Q: The target is a Bacteroidota protein containing an AraC/XylS-type helix-turn-helix domain. Its sequence: MKPPKIQSNREKTLSVQQYILDNLEDPRLGGLRELSERFYITAKTLNRVFKKEFHHTIPQFIKERRLQQAYKLLSQEGKQVQEVAILIGYTTADSFSKAFKKKFGQLPGSLKRIP

The starting binder is a nanobody: QVQLQESGGGTVQPGGSLKLSCSAAPEIASRINIMGWFRQAPGQEREFVAGIYLDIGKTYYADSVKGRFTISRDNAMNAVYLQMNSVKAEDTAVYYCAATARLWFSESEDDYDYWGQGTQVTVSS

In silico complex, binder last:
Amino acid sequence: MKPPKIQSNREKTLSVQQYILDNLEDPRLGGLRELSERFYITAKTLNRVFKKEFHHTIPQFIKERRLQQAYKLLSQEGKQVQEVAILIGYTTADSFSKAFKKKFGQLPGSLKRIP
Amino acid sequence: QVQLQESGGGTVQPGGSLKLSCSAAPEIASRINIMGWFRQAPGQEREFVAGIYLDIGKTYYADSVKGRFTISRDNAMNAVYLQMNSVKAEDTAVYYCAATARLWFSESEDDYDYWGQGTQVTVSS
């Protein structure tokens, strides 16, 4: 068995960012603890380095990227608001709609379909 | 070490058009989420012009340029463009490309991580 590659905390954190992006629509996408274990970096260090590199805590980053994906699904694919809320991990359409409006300045049901 | 590179500046007559381009170096392209344009006229503070979410294409404009300027992106080229139409003398400025890893749109220059060198646009009759 070959020894694992040695990665800097920054390299591990960039890998965490890519992993989050690749798994945004997976409701099983783990939180800080699971990511810390998966990428062999303490939660404290991961939080600090991730926020330095990306300006957001990991929960904020996931939330904001999921809202961006929701915008895409609503505007480009014509999916229903309730369907999109479920796909991006919200338990209720109301909580999704509130977060969406806060981020984009309009309710998810008001988006025009963009061809 | 050039991380953002602008091009397309020059002299244009009032009412004319000009297209600015900005490319992001591959080393930052995977980390940036928003790109935009700022400008600084002589004796003025640098001000926001236009911004775009790279992934989803949502755009934002300063009131002074709405309806005349259009920001767009080409993700395959890691680039953004500023199409400037119906230009006015007040549009004369150095135009700066900027980019950030932030996911929340901002008009504040302090919220942008990477900056180009700037390109001069001169509106002259």
């Amino acid at each position: 068995m070959k020894p694992p590659k040695i990665q800097s905390n920054r390299e591990k954190t960039l890998s965490v960012q890519q992993y989050i992006l690749d798994n945004l629509e997976d409701p099983r996408l783990g939180g800080l603890r699971e990511l810390s274990e998966r990428f062999y970096i303490t939660a404290k260090t991961l939080n600090r380095v991730f926020k330095k590199e990306f300006h957001h805590t990991i929960p904020q980053f996931i939330k904001e990227r999921r809202l961006q994906q929701a915008y895409k699904l609503l505007s480009q694919e014509g999916k229903q608001v309730q369907e999109v809320a479920i796909l991006i991990g919200y338990t209720t359409a109301d909580s999704f709609s509130k977060a969406f409006k806060k981020k984009f300045g309009q309710l998810p049901g008001s988006l025009k379909r963009i061809p | 070490q050039v991380q953002l590179q602008e091009s397309g500046g020059g002299t244009v007559q009032p009412g004319g058009s000009l297209k600015l381009s900005c490319s992001a170096a591959p080393e930052i392209a995977s980390r940036i989420n928003i790109m935009g344009w700022f400008r600084q006229a002589p004796g003025q503070e640098r001000e926001f012009v236009a911004g775009i979410y790279l992934d989803i294409g949502k755009t934002y404009y300063a009131d002074s340029v709405k309806g005349r300027f259009t920001i767009s992106r080409d993700n395959a080229m890691n680039a953004v463009y500023l199409q400037m139409n119906s230009v006015k003398a007040e549009d004369t400025a150095v135009y700066y490309c900027a980019a950030t890893a932030r996911l929340w749109f901002s008009e504040s220059e302090d919220d942008y991580d990477y900056w180009g060198q700037g390109t001069q646009v001169t509106v002259s009759s």

Where is the site?

A: It lies mostly on helices, taking in target Phe54, Phe61, Glu64, Arg65, Gln68, Tyr71 and Phe104, with His55 and His56 in a loop. Numbering runs sequentially along each chain, without an antibody scheme. All structures and binding effects here are computed rather than measured, and may be mistaken.

Q: What does mutating binder Asp113 to Gly in CDR3 do?

A: The candidate is predicted to bind more weakly. Neither it nor the starting design can be placed reliably on the target, so contacts cannot explain the loss.

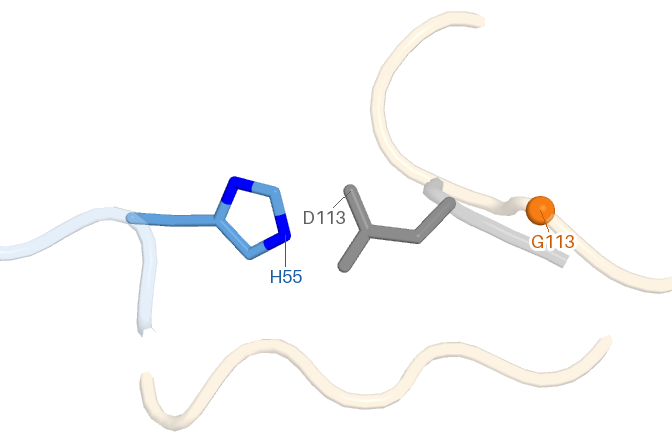
Asp113 to Gly is shown with target His55, with the old side chain gray, the new residue orange and the target blue. Only one of the repeated predictions is pictured each time, with dashes for its possible hydrogen bonds; some don't hold up in repeat predictions, and the text doesn't count them.

Q: What about Ser30 to Asp in CDR1 with Asp55 to Glu in CDR2?

A: Predicted binding is about the same. This candidate does have a defined pose, where Asp30 grazes target Gln17 and Glu55 forms a salt bridge with target Lys72. That brings no clear gain, so the starting design remains the running best.

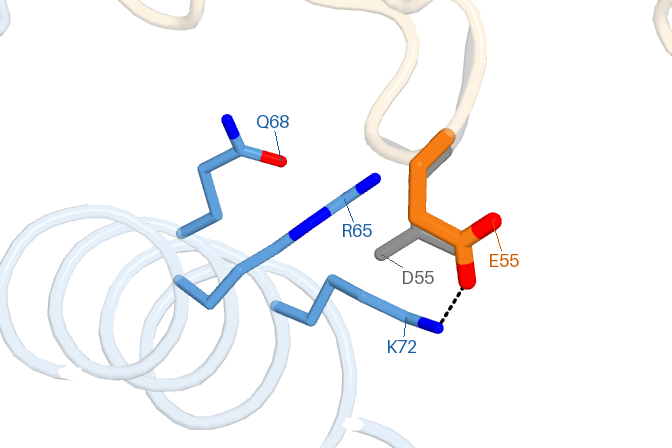
Asp55 to Glu is shown with target Arg65, Gln68 and Lys72.

Q: And Asp55 to Glu with Thr100 to Glu in CDR3?

A: The predicted effect is negative. There is no trustworthy pose to interpret, and neither mutation appears alone.

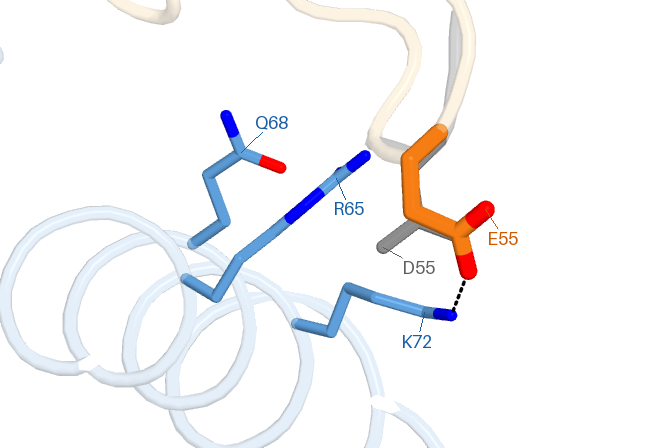
Asp55 to Glu appears beside target Arg65, Gln68 and Lys72.

Q: How do Ala101 to Asn and Leu103 to Phe fare in CDR3?

A: Together they are computed to be unfavorable. Both side chains grow, but the binder's placement stays uncertain, and either could be responsible.

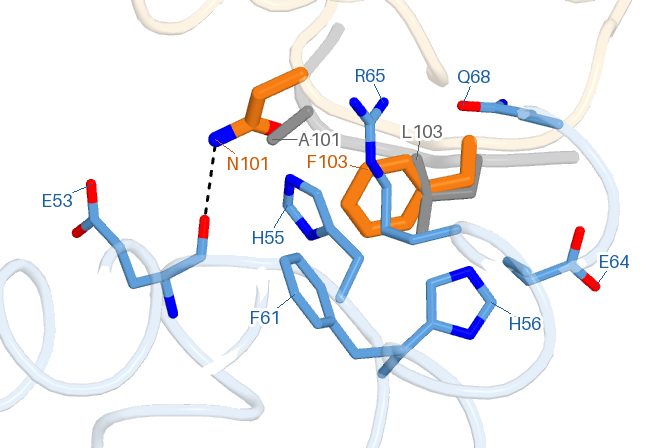
Ala101 to Asn and Leu103 to Phe are shown with target residues including His55, His56, Phe61 and Arg65.

Q: What if Arg102 in CDR3 goes to Gly?

A: This is expected to be a weaker binder. Glycine removes a positive charge and loosens the backbone, though without a dependable pose the cause is unknown.

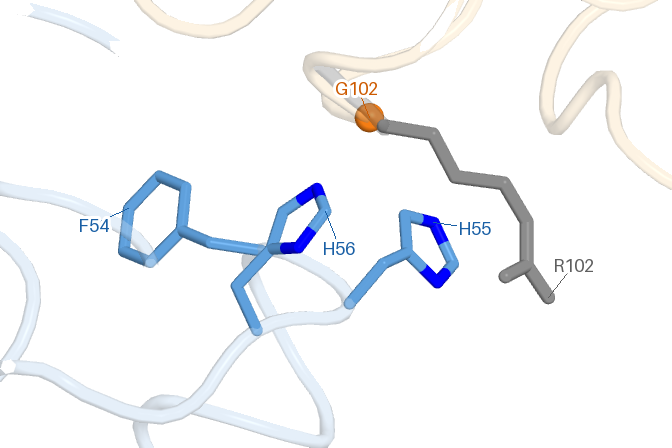
Arg102 to Gly is shown with target Phe54, His55 and His56.

Q: And Tyr53 to Gln in CDR2?

A: That is a predicted loss. An aromatic ring gives way to a flexible amide, with no settled interface to show why it matters.

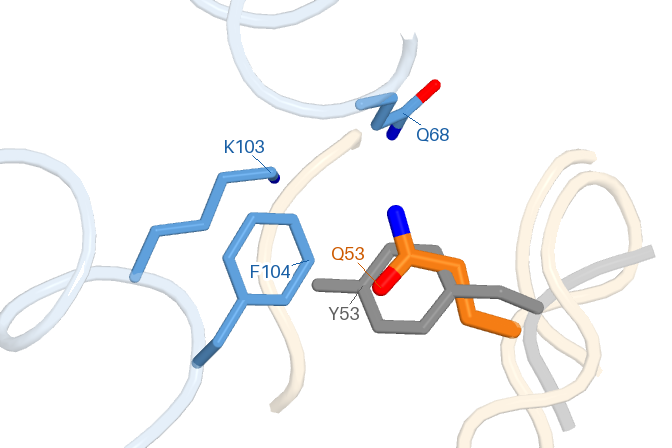
Tyr53 to Gln is shown with target Gln68, Lys103 and Phe104.

Q: What about Ile56 to Phe in the same loop?

A: The candidate is predicted to bind more weakly. The larger hydrophobic side chain leaves the pose unresolved, so contacts offer no reason.

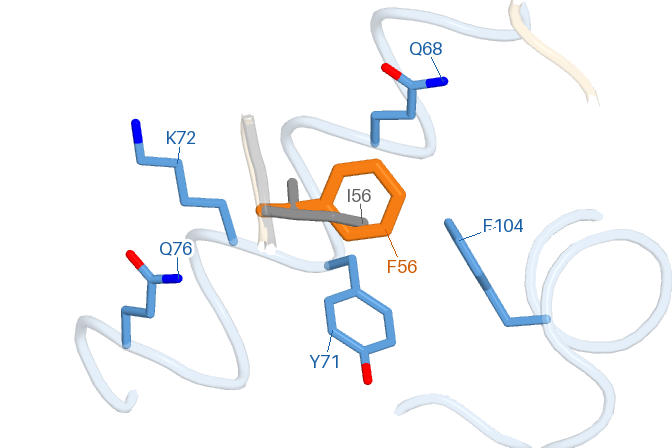
Ile56 to Phe is shown with target Gln68, Tyr71, Lys72 and Phe104.

Q: And Asp113 to Thr?

A: The predicted effect is negative, again with no reliable placement. Since both Gly and Thr lose here, the aspartate may supply something useful. The running best is still the starting design.

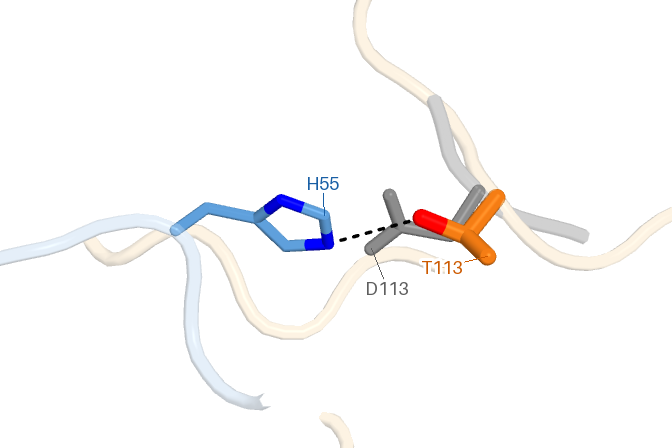
Asp113 to Thr is shown with target His55.

Q: What do Ser30 to Thr in CDR1 and Trp104 to Gln in CDR3 do?

A: They bring a large predicted gain. The binder now takes a defined pose, with Gln104 lying against target His56 and Glu64 and hydrogen bonding to the latter. Thr30 only brushes target Gln17. A slim amide plausibly suits that polar patch better than a bulky indole, but the credit cannot be divided between the mutations. Both enter the running best.

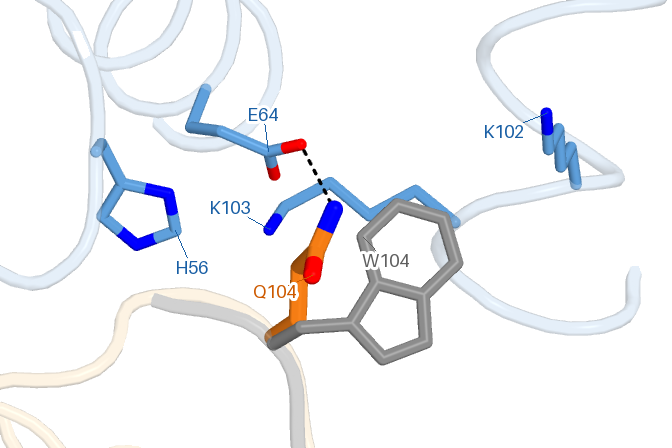
Trp104 to Gln is shown with target His56, Glu64, Lys102 and Lys103.

Q: From there, what about Ala101 to Pro?

A: The candidate is predicted to bind more tightly. Alanine only skims target Glu53, Phe54 and His55, whereas proline rests against Phe54 and His55. Its ring may both fill space and stiffen CDR3.

Hydrogen bonds shift elsewhere too. Binder Asn33 gains one to target Gln68, binder Tyr53 loses one to target Lys103, and binder Gln104 leaves target Glu64 for the backbone of Lys103. Pro101 is carried forward.

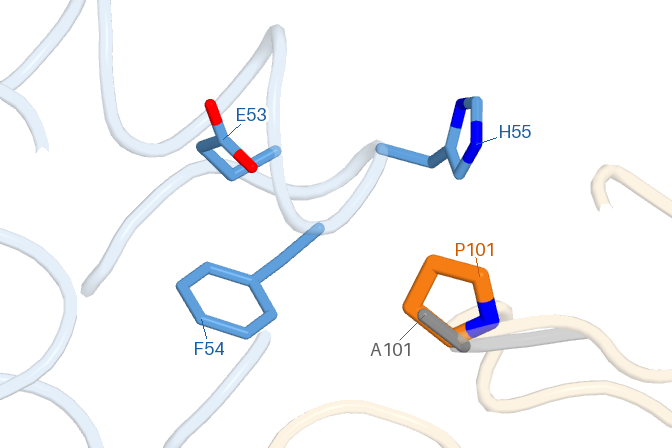
Ala101 to Pro is shown with target Glu53, Phe54 and His55.

Q: How about Arg102 to Ala with Leu103 to Asp?

A: This is expected to be a much weaker binder. Ala102 keeps the arginine's contact with target His55. Leu103 nestles against target His56, Phe61, Glu64 and Arg65, while Asp103 gains a salt bridge with Arg65 but loses Phe61. The charge pair probably cannot repay the lost hydrophobic packing, although Ala102 may contribute. Neither mutation is kept.

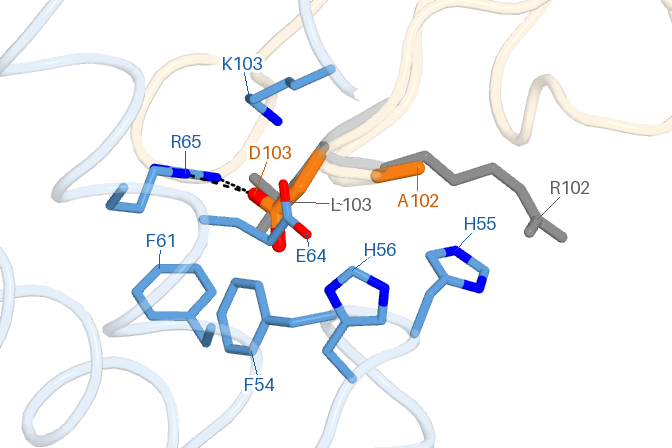
Arg102 to Ala and Leu103 to Asp are shown with target residues including His55, His56, Phe61 and Arg65.

Q: And Ile56 to Glu?

A: It is computed to be strongly unfavorable. Ile56 sits against target Gln68, Tyr71 and Phe104, and with glutamate the binder no longer has a credible pose. A carboxylate, which is costly to strip of water, seems a poor partner for that aromatic surface. Ile56 stays.

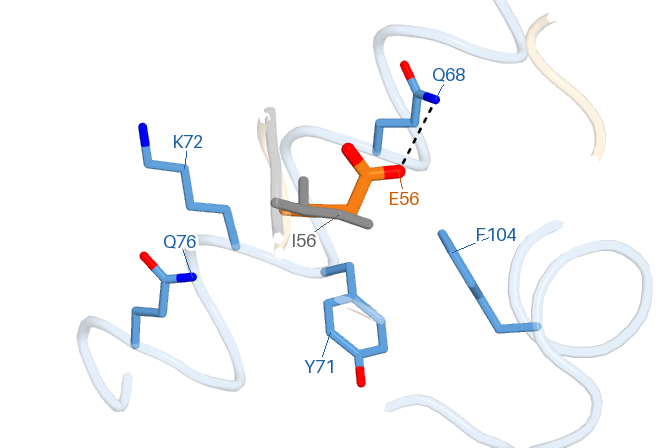
Ile56 to Glu is shown with target Gln68, Tyr71, Lys72 and Phe104.

Q: What about Asn33 to Asp in CDR1?

A: This is expected to be a stronger binder. Aspartate preserves the hydrogen bond to target Gln68 and adds packing and a salt bridge with target Arg65. It has nearly the shape of asparagine, so it probably adds a complementary charge without spoiling the fit.

Binder Asp55 also gains a hydrogen bond to target Gln68, and binder Ile56 reaches target Lys72. The hydrogen bond from binder Gln104 returns from target Lys103 to Glu64. Asp33 joins the running best.

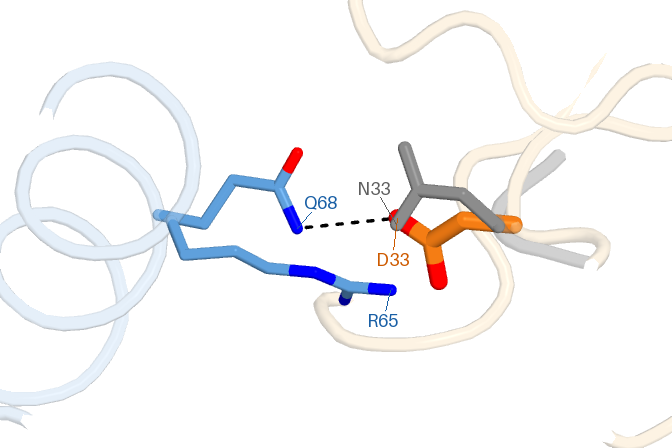
Asn33 to Asp is shown with target Arg65 and Gln68.

Q: What happens with Arg31 to Phe in CDR1 plus Ile56 to Leu?

A: The predicted loss is large. Arg31 lies against target Leu14 and Phe54 and forms a salt bridge with target Glu53, while phenylalanine retains only Phe54. Leu56 touches the same residues as isoleucine.

Elsewhere, binder Thr30 loses a backbone hydrogen bond with target Gln17, and binder Asp55 its salt bridge with target Arg65. Binder Tyr53 trades contact with target Phe104 for a hydrogen bond to target Lys103. The contacts cast suspicion on position 31, but leucine's different branching could matter too. Both mutations are dropped.

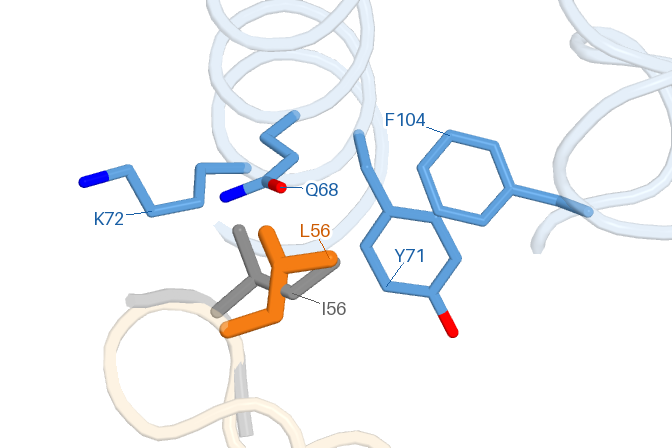
Ile56 to Leu is shown with target Gln68, Tyr71, Lys72 and Phe104.

Q: And Arg31 to Asn alone?

A: The candidate is predicted to bind more weakly. Asparagine removes a positive charge close to target Arg10 and still meets target Phe54, but gives up Leu14 and the salt bridge with Glu53. Arginine's reach and charge pairing apparently outweigh the repulsion, and it stays.

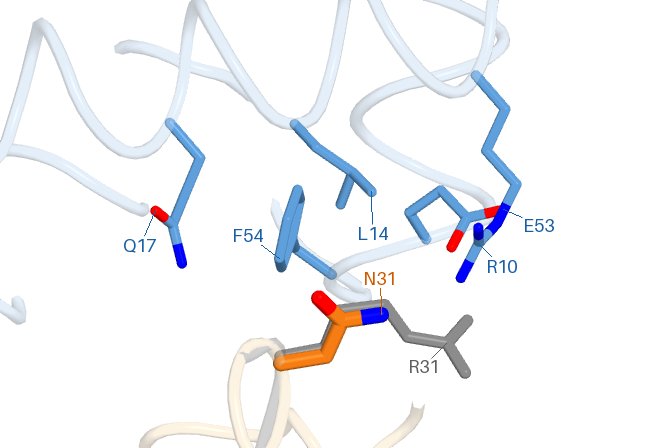
Arg31 to Asn is shown with target Arg10, Leu14, Glu53 and Phe54.

Q: What does Pro101 to Tyr do?

A: The predicted effect is strongly negative. Tyrosine keeps target His55 but loses Phe54. Binder Arg31 also parts from target Leu14, binder Arg102 from target His55, and binder Asp55 loses its hydrogen bond to target Gln68. With proline ahead of both the smaller alanine and the larger tyrosine, a compact fit and loop shape seem to count more than bulk. Pro101 remains.

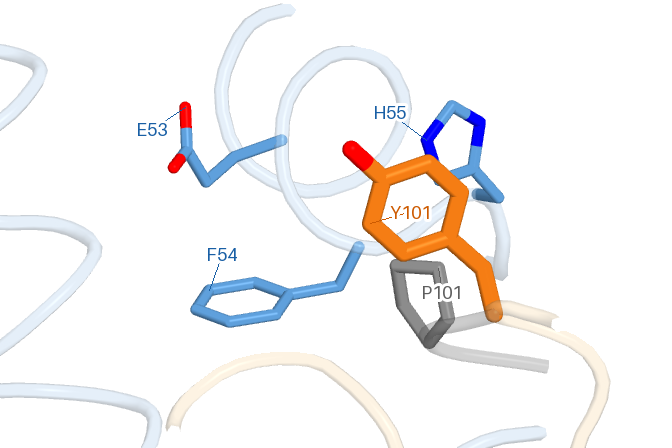
Pro101 to Tyr is shown with target Glu53, Phe54 and His55.

Q: How about Asp33 to Glu with Tyr53 to His?

A: The candidate is predicted to bind far more weakly. Glu33 holds the salt bridge with target Arg65 but loses the packing there and the hydrogen bond to target Gln68. Where Tyr53 leans on target Gln68 and Phe104, His53 makes only glancing contact with target Gln68 and Lys103. Binder Thr30 also loses its backbone hydrogen bond with target Gln17. Keeping a charge or a ring seems insufficient when its reach changes, though neither mutation is isolated. Neither is kept.

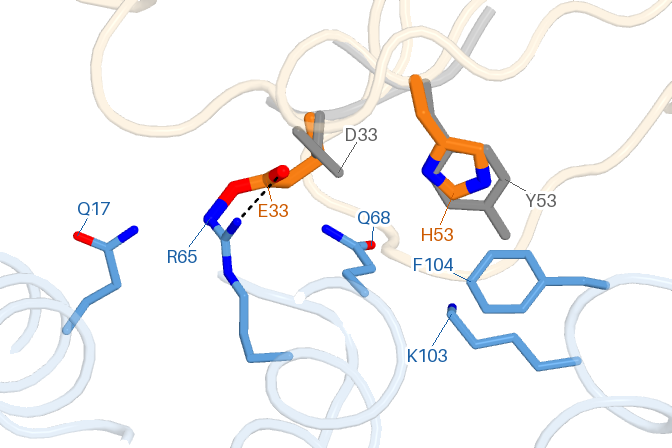
Asp33 to Glu and Tyr53 to His are shown with target Gln17, Arg65, Gln68, Lys103 and Phe104.

Q: And Leu103 to Glu?

A: That is a large predicted loss. Leucine provides packing around target Phe61 and backbone hydrogen bonds with target His56 and Lys103, while the glutamate candidate cannot be placed with any certainty. Together with the Asp103 candidate, this suggests the spot needs a hydrophobic side chain despite nearby target Arg65.

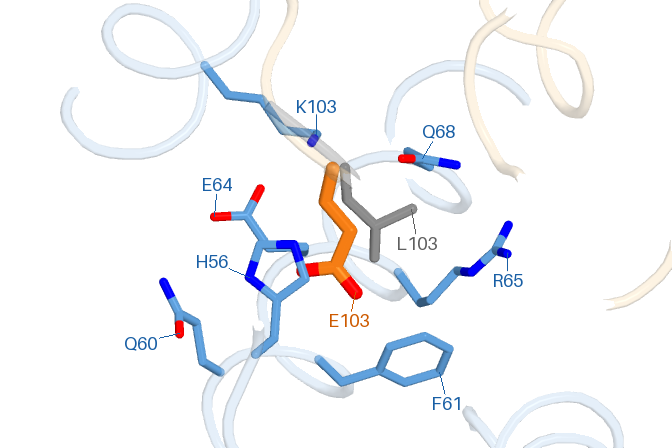
Leu103 to Glu is overlaid on the earlier design's pose, with target residues including His56, Phe61, Glu64 and Arg65.

Q: Which design is best overall?

A: The one carrying Ser30 to Thr, Asn33 to Asp, Ala101 to Pro and Trp104 to Gln. It is predicted to bind far more tightly than the start, with a confidently modelled interface. Its sequence: QVQLQESGGGTVQPGGSLKLSCSAAPEIATRIDIMGWFRQAPGQEREFVAGIYLDIGKTYYADSVKGRFTISRDNAMNAVYLQMNSVKAEDTAVYYCAATPRLQFSESEDDYDYWGQGTQVTVSS

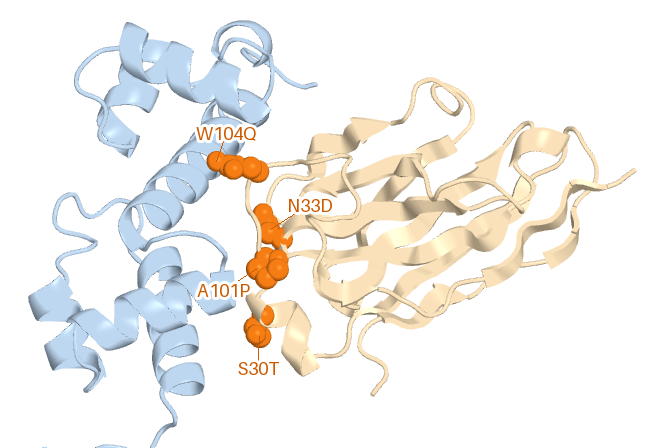
The whole complex shows the target in pale blue and the binder in pale orange, with side chains that differ from the start as orange spheres.

Q: What does this target want from a binder?

A: The predictions favor closely fitted hydrophobic contacts with matching polar groups around them. In CDR3, that means Leu103 against target Phe61, compact Pro101 against target Phe54 and His55, and Gln104 hydrogen bonding to target Glu64. Binder Arg102 and Asp113 both meet target His55.

In CDR2, they favor Tyr53 and Ile56 on the surface around target Gln68 and Phe104. Binder Asp55 pairs with target Arg65 and Lys72, while binder Lys58 lies along target Tyr71 and Phe104 and hydrogen bonds to Gln106. In CDR1, they favor a short acid at 33 for target Arg65 and Gln68, and a long, positive Arg31 reaching target Leu14 and Glu53.

They disfavor acids at binder positions 56 and 103, a bulky ring at 101, and giving up the arginine at 31. A new charge looks most useful where it preserves the packing and hydrogen bonds already in place.